Target, a DUF1488 domain-containing protein: MEQSLRNFALSHNGQSVTFDIVVQKRAIGCSITRDALERHFWLERGADESHLSKAFGNGQRRITAVAERKALAKGSTHVLITADDFEYR

Starting antibody Fv: VH: QVQLVQSGAEVKKPGSSVKVSCKASGYSFSSMILSWVRQAPGQGLEYLGIIVPSYGEANYNEKFKGRVTITADKSTSTAYMELSSLRSEDTAVYYCARLKHPPSTRNAPPAVWGQGTMVTVSS VL: DVVMTQSPLSLPVTLGQPASISCRSSQSLLGDDGINYLYWFQQRPGQSPRRLIYEASNRDSGVPDRFSGSGSGTDFTLKISRVEAEDVGVYYCMQTLYWPLTFGQGTKLEIK

In silico complex, binder last:
């Protein structure tokens, strides 16, 4: 039996965490870079999957809010969230 | 293994409606991104819409807005597509399918298609 | 809507020879994550479609290695290095980067 993957997982190359959101009745695929998690969500460089999971989970509300804003602006089925999305200008 | 099993063929008159069912097994239905696609005889594939059963609301191809309704029943792991105000050009095989996978997997899961439901609209 | 244009629409091929199918999209399918959201399907006569290639170039499990996908952005190609009798059918490209999902017109592959 295949488990639901609504929460998150590593991308194919392990350099991002992927997850889904629903915005205005549309399913949007999202990715957040490991670099963003390291710079803004307390992930240590080289940390394993369990630390990655914890960092994402701890930051999930803030990450989701950024993802939703980006998805509304972009109009595509996928958004990439980088460290720059959490920085002041 | 994931399977999508659809209801049987239907013959309908112009102006009526058809409702096709799609039962999922071997899969977590609630989080599936389930698409509806049709194929007129001798023609290509045409997207109708999607639903994610856990969110309960469907998104539709604008071409069919107002005529198509897509719903899901989580308790029976069954999705439905209803097309109203049928015309002869709606004659087609209707498929449910998992065509878009969540980006969250290291290996993309295989696409899964139902067996298709022939809907014939004739006077 | 993103328009997907395949060529040729009809492809007669001698058994054992290569085949090539082009798919062009009206908008780039290269996501900001570097992934091309382009997929190839095979539909054998009387059957439901089957996915062959995901994300432009990745072969699905169980798909023979004579099938390969390439391309990026707006131009994509499916190649069959040596056509076999079981390859007869219609081939479709599909994009998933923009709603609604859209398909190419299909390319009918037949043995001469």
């Amino acid at each position: 039996m295949e488990q639901s993957l609504r929460n998150f997982a590593l991308s194919h190359n392990g350099q991002s965490v992927t997850f889904d959101i629903v915005v205005q009745k549309r399913a949007i695929g999202c990715s957040i870079t490991r670099d963003a998690l390291e710079r803004h969500f307390w992930l240590e460089r080289g940390a394993d999957e369990s630390h990655l999971s914890k960092a994402f989970g701890n930051g999930q509300r803030r990450i989701t809010a950024v993802a939703e804003r980006k998805a509304l602006a972009k109009g595509s089925t996928h958004v990439l969230i980088t460290a720059d999305d959490f920085e002041y200008r | 293994q994931v399977q999508l099993v659809q209801s049987g063929a239907e013959v309908k008159k112009p102006g009526s409606s058809v409702k096709v069912s799609c039962k999922a097994s071997g899969y977590s239905f609630s989080s599936m991104i389930l698409s509806w696609v049709r194929q007129a005889p001798g023609q290509g594939l045409e997207y109708l819409g999607i639903i994610v059963p856990s969110y309960g609301e469907a998104n539709y191809n604008e071409k069919f807005k107002g005529r198509v309704t897509i719903t899901a029943d989580k308790s029976t792991s069954t999705a439905y597509m209803e097309l109203s105000s049928l015309r002869s050009e709606d004659t087609a095989v209707y498929y449910c399918a998992r065509l878009k996978h969540p980006p969250s997997t290291r290996n993309a899961p295989p696409a899964v298609w139902g067996q298709g439901t022939m809907v014939t609209v004739s006077s | 809507d993103v328009v997907m244009t395949q060529s040729p629409l009809s492809l007669p091929v001698t058994l054992g020879q290569p085949a090539s199918i082009s798919c062009r999209s009206s908008q780039s399918l290269l996501g900001d994550d570097g992934i091309n959201y382009l997929y190839w399907f095979q539909q054998r006569p009387g059957q439901s479609p089957r996915r062959l290639i995901y994300e432009a170039s990745n072969r699905d499990s169980g798909v023979p290695d004579r099938f390969s996908g390439s391309g990026s952005g707006t131009d994509f190609t499916l190649k069959i290095s040596r056509v076999e009798a079981e390859d007869v059918g219609v081939y479709y490209c599909m994009q998933t980067l923009y709603w609604p999902l859209t398909f190419g017109q299909g390319t009918k592959l037949e043995i001469k």

Binder residues carry the prefix H: (heavy) or L: (light) and are numbered sequentially along each chain; unprefixed residues are the target's. Initially, the light chain meets R26 and the stretch from K74 to L80, while the heavy chain reaches R6, T18, V22 and K25. All structures and binding outcomes here are computed, not measured.

## Mutant 1

In H:K100R/L:W99Y, the original lysine grazes T77 and the tryptophan rests against R26 and T77. The mutant is predicted to outperform the starting design and is carried forward. L:Y99 keeps that packing, and both new residues hydrogen-bond to the A27 backbone, so either could explain the gain.

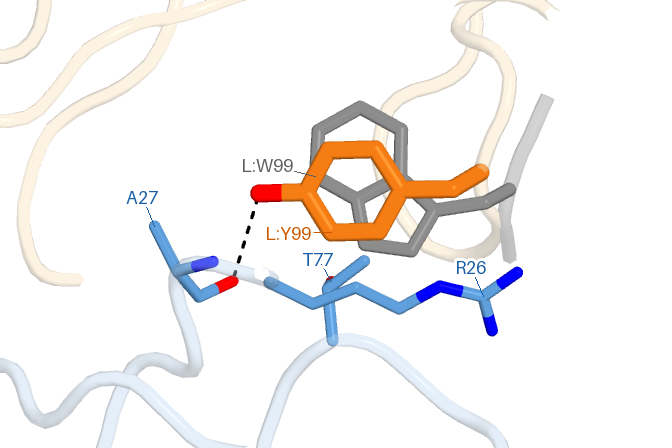
L:W99Y beside R26, A27 and T77, with the old side chain gray, the new one orange and target residues blue. Here and below, any dashes link polar atoms that lie close in one sampled model; the description keeps to bonds found in a majority of the models.

## Mutant 2

H:Y55I/L:Y99S replaces two tyrosines, the first touching V22 and the D20 backbone, the second R26, A27 and T77. The pair is predicted to be highly detrimental to binding. No reliable pose emerges, perhaps because two aromatic contacts disappear together.

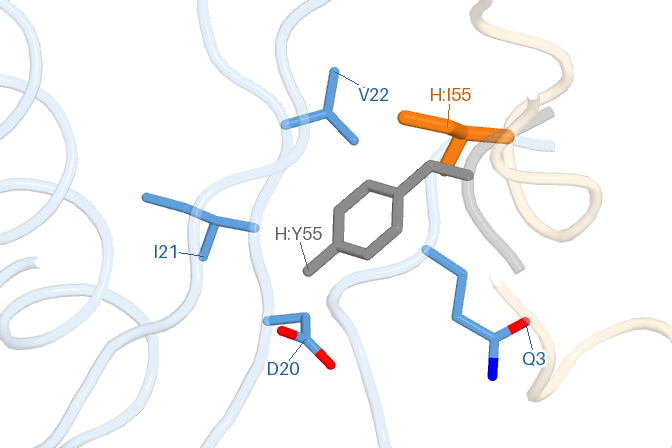
H:Y55I near D20 and V22.

## Mutant 3

L:D32E/L:Y99A removes the same light-chain ring and lengthens an aspartate that pairs with K74 and contacts H78, V79 and L80. The prediction is a loss of binding. L:E32 retains the salt bridge and L80 contacts, whereas L:A99 only brushes T77, making the missing ring the likelier cause.

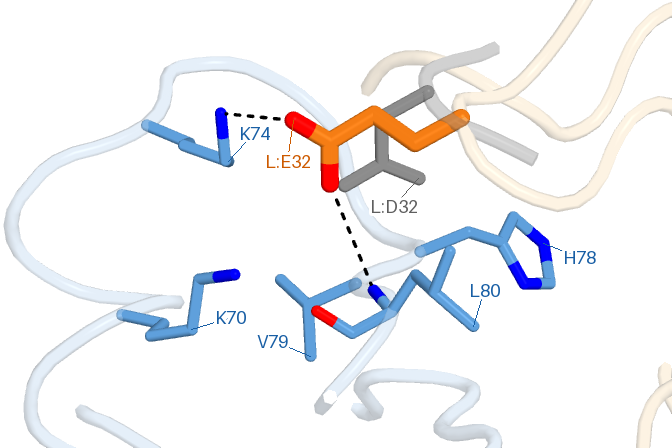
L:D32E near K74, H78 and L80.

## Mutant 4

H:R100K/L:Y37F alters the arginine bonded to A27 and a tyrosine lying against H78. Following these mutations, the target is expected to be bound about as well as by the best design so far, which remains mutant 1. H:K100 meets T77 and L:F37 still meets H78, suggesting that neither the arginine's bond nor this hydroxyl is essential.

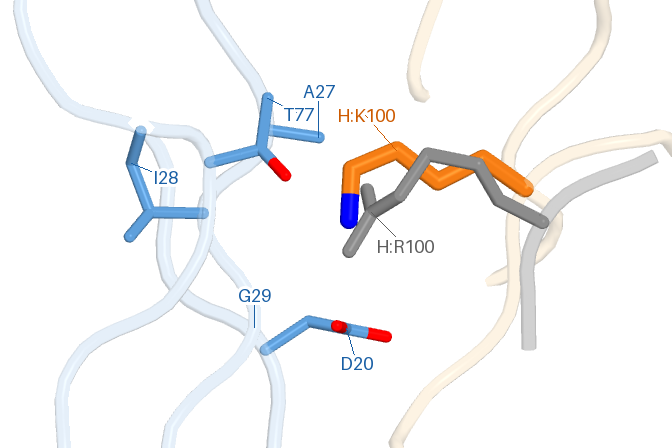
H:R100K near A27 and T77.

## Mutant 5

H:E57Q/H:H101L changes a glutamate that skims K25 and a histidine without persistent target contact. The predicted consequence is strengthened binding, and both mutations are adopted. H:Q57 settles against K25 and L:D33 regains a hydrogen bond to H78. H:L101 has no stable contact either, so any contribution from it is probably indirect.

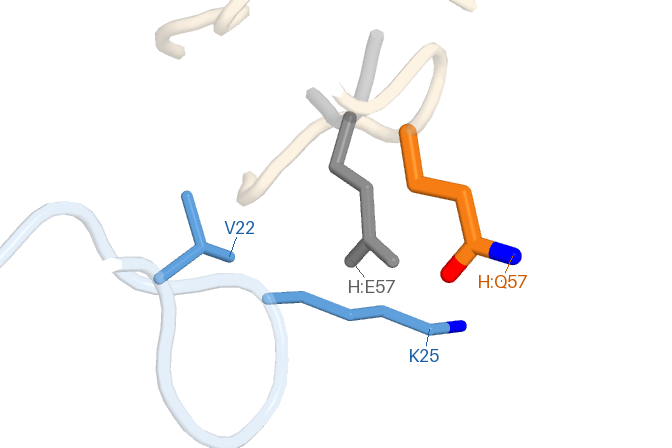
H:E57Q near V22 and K25.

## Mutant 6

H:T105F/H:R106F/L:Y99F introduces three phenylalanines. Beforehand, H:T105 touches A9 and T18, H:R106 bonds to the L10 and H12 backbones and pairs with E49, and L:Y99 bonds to A27. In the model, this binder underperforms the best design so far. H:F105 makes only glancing contacts, while H:F106 rests on H12 and L:F99 on R26, I28 and T77. Nonpolar packing apparently cannot replace the lost polar bonds.

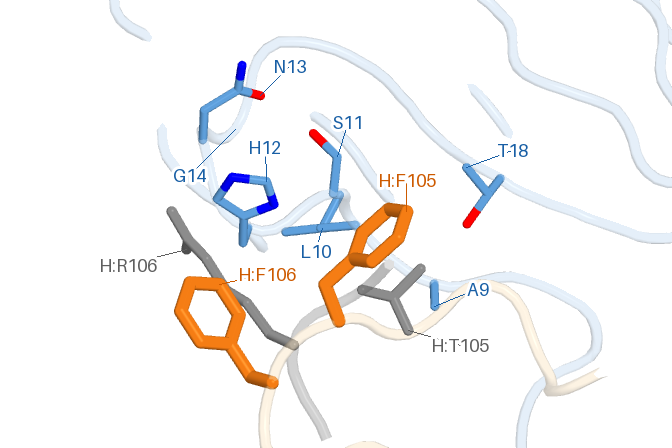
H:T105F/H:R106F near A9, L10, H12 and T18.

## Mutant 7

H:Q57Y/H:R106T/L:Y98A replaces the glutamine against K25, the arginine paired with E49, and a tyrosine covering G75 and S76. The combination is predicted to harm binding. H:Y57 reaches both V22 and K25, but the two shortened residues nearly lose the target, which probably outweighs that addition.

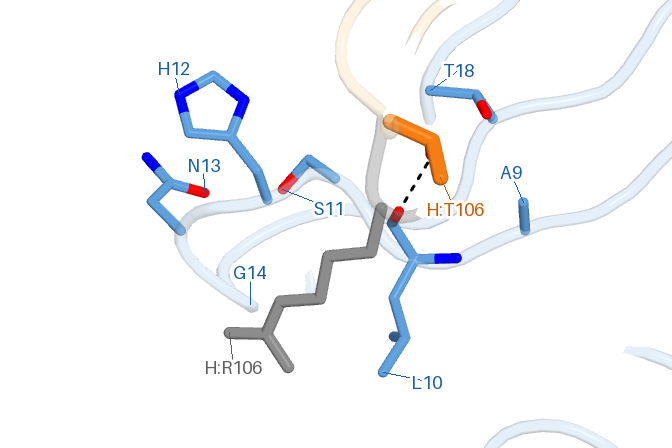
H:R106T near L10 and H12.

## Mutant 8

In H:Q57E/H:P103R/L:T96D, the outgoing glutamine touches K25, the proline touches H78, and the threonine's backbone bonds to T77. The computed result is a gain, making this the best design so far. H:E57 and L:D96 preserve their predecessors' contacts. H:R103 lies across T18, F19, D20, G29 and H78, its backbone hydrogen-bonding to T18 and D20, and neighbouring H:S104 now engages N7 and D20. This closer fit along the target's strand plausibly explains the gain, although no mutation is isolated.

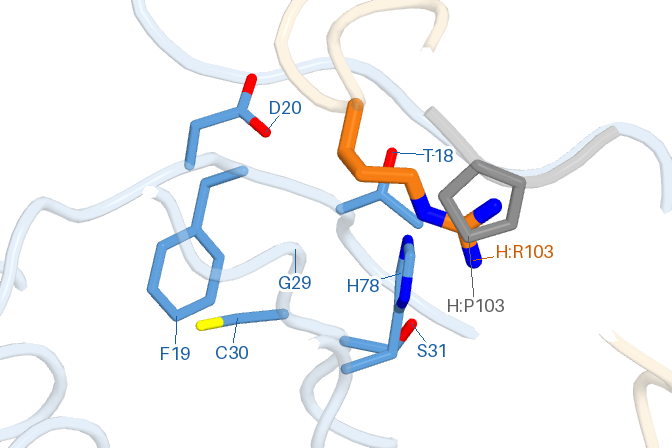
H:P103R near T18, D20 and H78, with the old binder laid onto the new pose.

## Mutant 9

H:S104D/L:Y98S changes the serine engaging N7 and D20 and the tyrosine over G75 and S76. The target is then expected to be bound less well than by mutant 8. Both new residues make only marginal contact, and H:R103 loses its bond to D20. Repulsion between H:D104 and D20 may compound the loss of the ring.

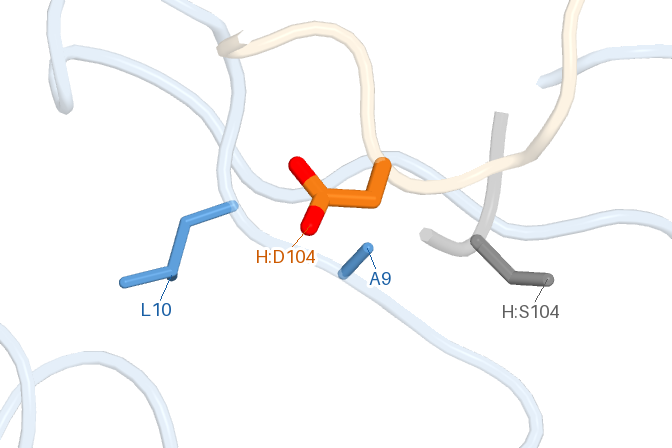
H:S104D near A9 and L10, with the old binder laid onto the new pose.

## Mutant 10

H:R106Q/L:D96T exchanges the arginine paired with E49 and the aspartate whose backbone bonds to T77. The modelled consequence is weakened binding. L:T96 keeps the backbone bond, but neutral H:Q106 merely grazes H12, pointing to the lost salt bridge as a likely cause.

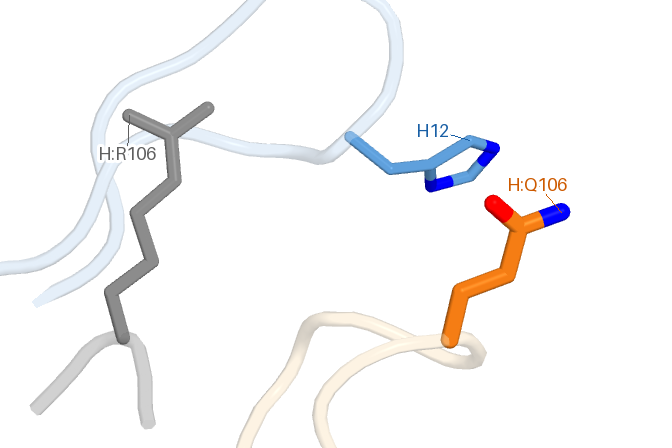
H:R106Q near H12, with the old binder laid onto the new pose.

## Mutant 11

H:P102L/L:Y99D replaces a proline that skims D20 and the tyrosine contacting R26, A27 and T77. This binder is predicted to fall far short of the best design so far. H:L102 rests against D20 and L:D99 forms a salt bridge with R26. A charge pair may be a poor substitute for the ring, or the proline may be needed to shape its loop.

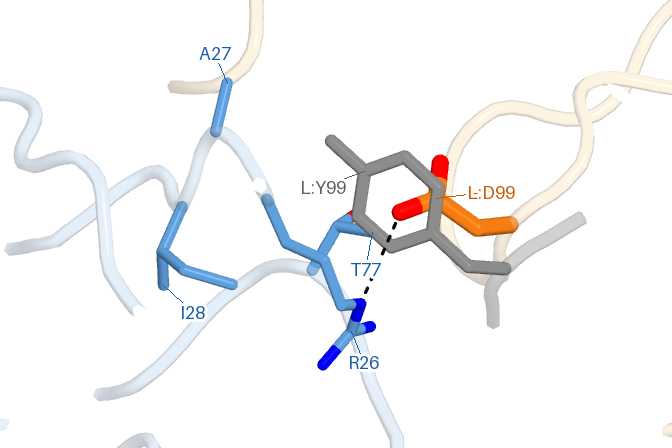
L:Y99D near R26, A27 and T77.

## Mutant 12

L:D32V/L:D33N alters two aspartates lying against L80, the first also touching V79 and bonding to the L80 backbone. Applied to this binder, the pair is predicted to be severely detrimental. No dependable pose is obtained, so contacts cannot explain the result, though removing two negative charges near K74 may contribute.

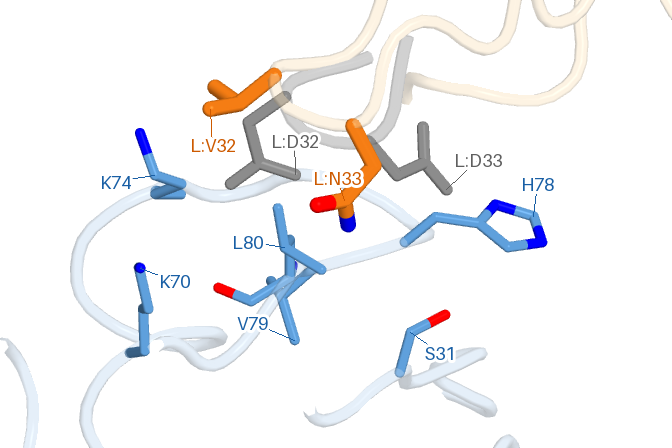
L:D32V/L:D33N near K74, V79 and L80, with the mutant laid onto the earlier design's pose.

## Mutant 13

H:S104N/L:D32W/L:Y99L changes residues that hydrogen-bond to D20, L80 and A27, respectively. The prediction is a large loss of binding. The binder cannot be placed with confidence, and with three contact regions altered together, the cause remains unresolved.

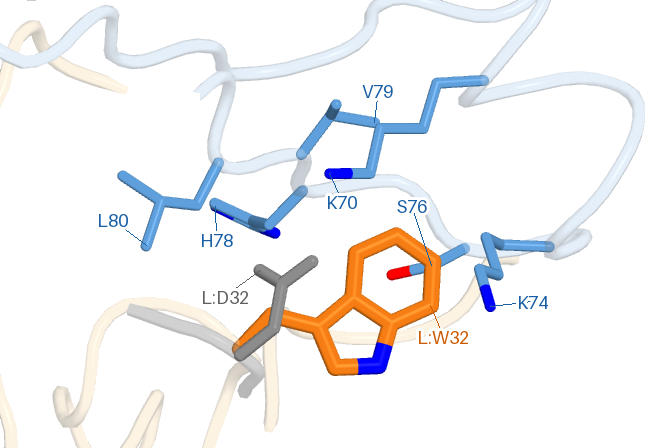
L:D32W near K74, H78 and L80.

## Mutant 14

H:S104K/L:L97Y replaces the serine at N7 and D20 and a leucine that touches S76 and bonds through its backbone to T77. The target is expected to be bound about as well as by mutant 8, which is retained. H:K104 lies against N7 and F8, and L:Y97 against S76 and H78. Both keep their backbone bonds, which may explain the tolerance.

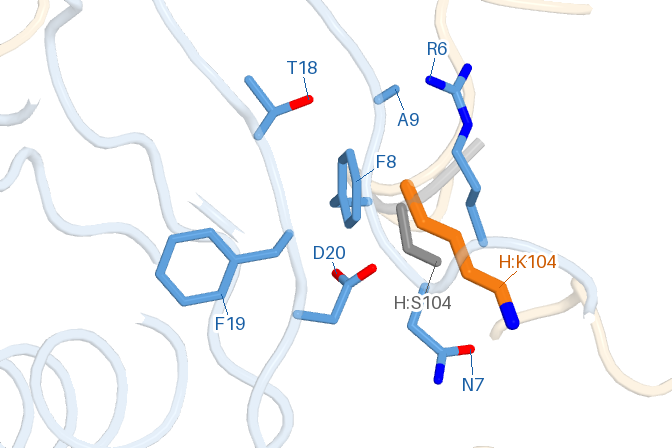
H:S104K near N7, F8 and D20.

## Mutant 15

H:S104L/L:Y37L substitutes leucines for the same D20-bonded serine and the tyrosine against H78. The predicted consequence is greatly weakened binding. L:L37 still meets H78, but H:L104 shifts to S11 and H12, and H:R103 loses its packing against T18 and F19. Displacement of this loop may be responsible, although the missing ring could also matter.

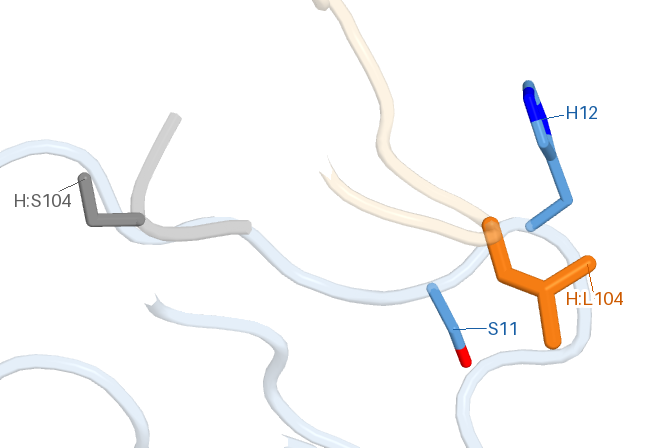
H:S104L near S11 and H12, with the old binder laid onto the new pose.

## Mutant 16

H:P102L/L:D96L changes the proline grazing D20 and the aspartate backbone-bonded to T77. As modelled, the binder greatly underperforms the best design so far. H:L102 meets D20 and L:L96 keeps the bond, while contacts elsewhere are both gained and lost, offering no clear explanation. Mutant 11 shares H:P102L, which suggests that the proline's rigidity matters.

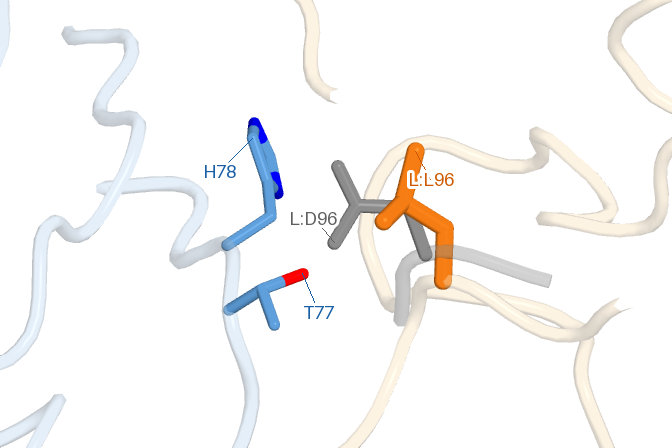
L:D96L near T77 and H78.

## The resulting design

The best design overall is mutant 8, which differs from the start by H:K100R/H:H101L/H:P103R/L:T96D/L:W99Y. It is predicted to bind far better than the starting design, with moderate confidence in the modelled interface.

Final sequence: VH: QVQLVQSGAEVKKPGSSVKVSCKASGYSFSSMILSWVRQAPGQGLEYLGIIVPSYGEANYNEKFKGRVTITADKSTSTAYMELSSLRSEDTAVYYCARLRLPRSTRNAPPAVWGQGTMVTVSS VL: DVVMTQSPLSLPVTLGQPASISCRSSQSLLGDDGINYLYWFQQRPGQSPRRLIYEASNRDSGVPDRFSGSGSGTDFTLKISRVEAEDVGVYYCMQDLYYPLTFGQGTKLEIK

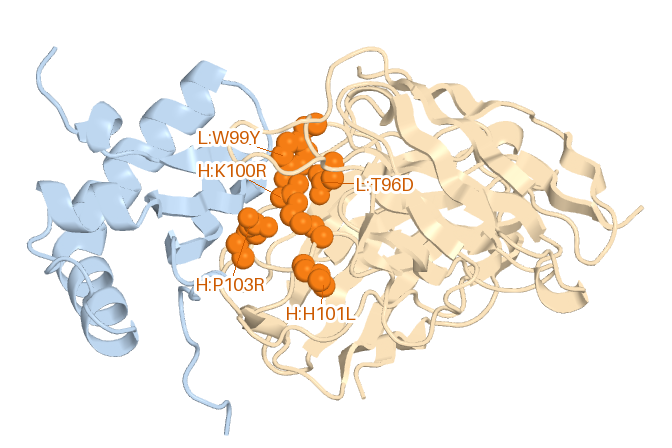
The final complex, with the target pale blue, the binder pale orange and side chains that differ from the start as orange spheres.

Because mutations always come in groups, the preferences at individual positions are inferences. On the light chain, the predictions favor tyrosine at L:99, combining packing against R26 and T77 with a hydrogen bond to A27, and another tyrosine at L:98 over G75 and S76. They also favor aspartates at L:32 and L:33 beside L80, an aromatic ring at L:37 against H78, and backbone bonds from L:96 and L:97 to T77.

On the heavy chain, they favor tyrosine at H:55 against V22, arginine at H:103 along T18 to D20, and arginine at H:106 opposite E49. Either arginine or lysine appears to serve at H:100, and serine or lysine at H:104, where both preserve the backbone bond to D20. The predictions argue against aspartate, asparagine or leucine at H:104, against trading H:P102 for leucine, and against stripping the interface of its tyrosine rings or the charges at L:32, L:33 and H:106.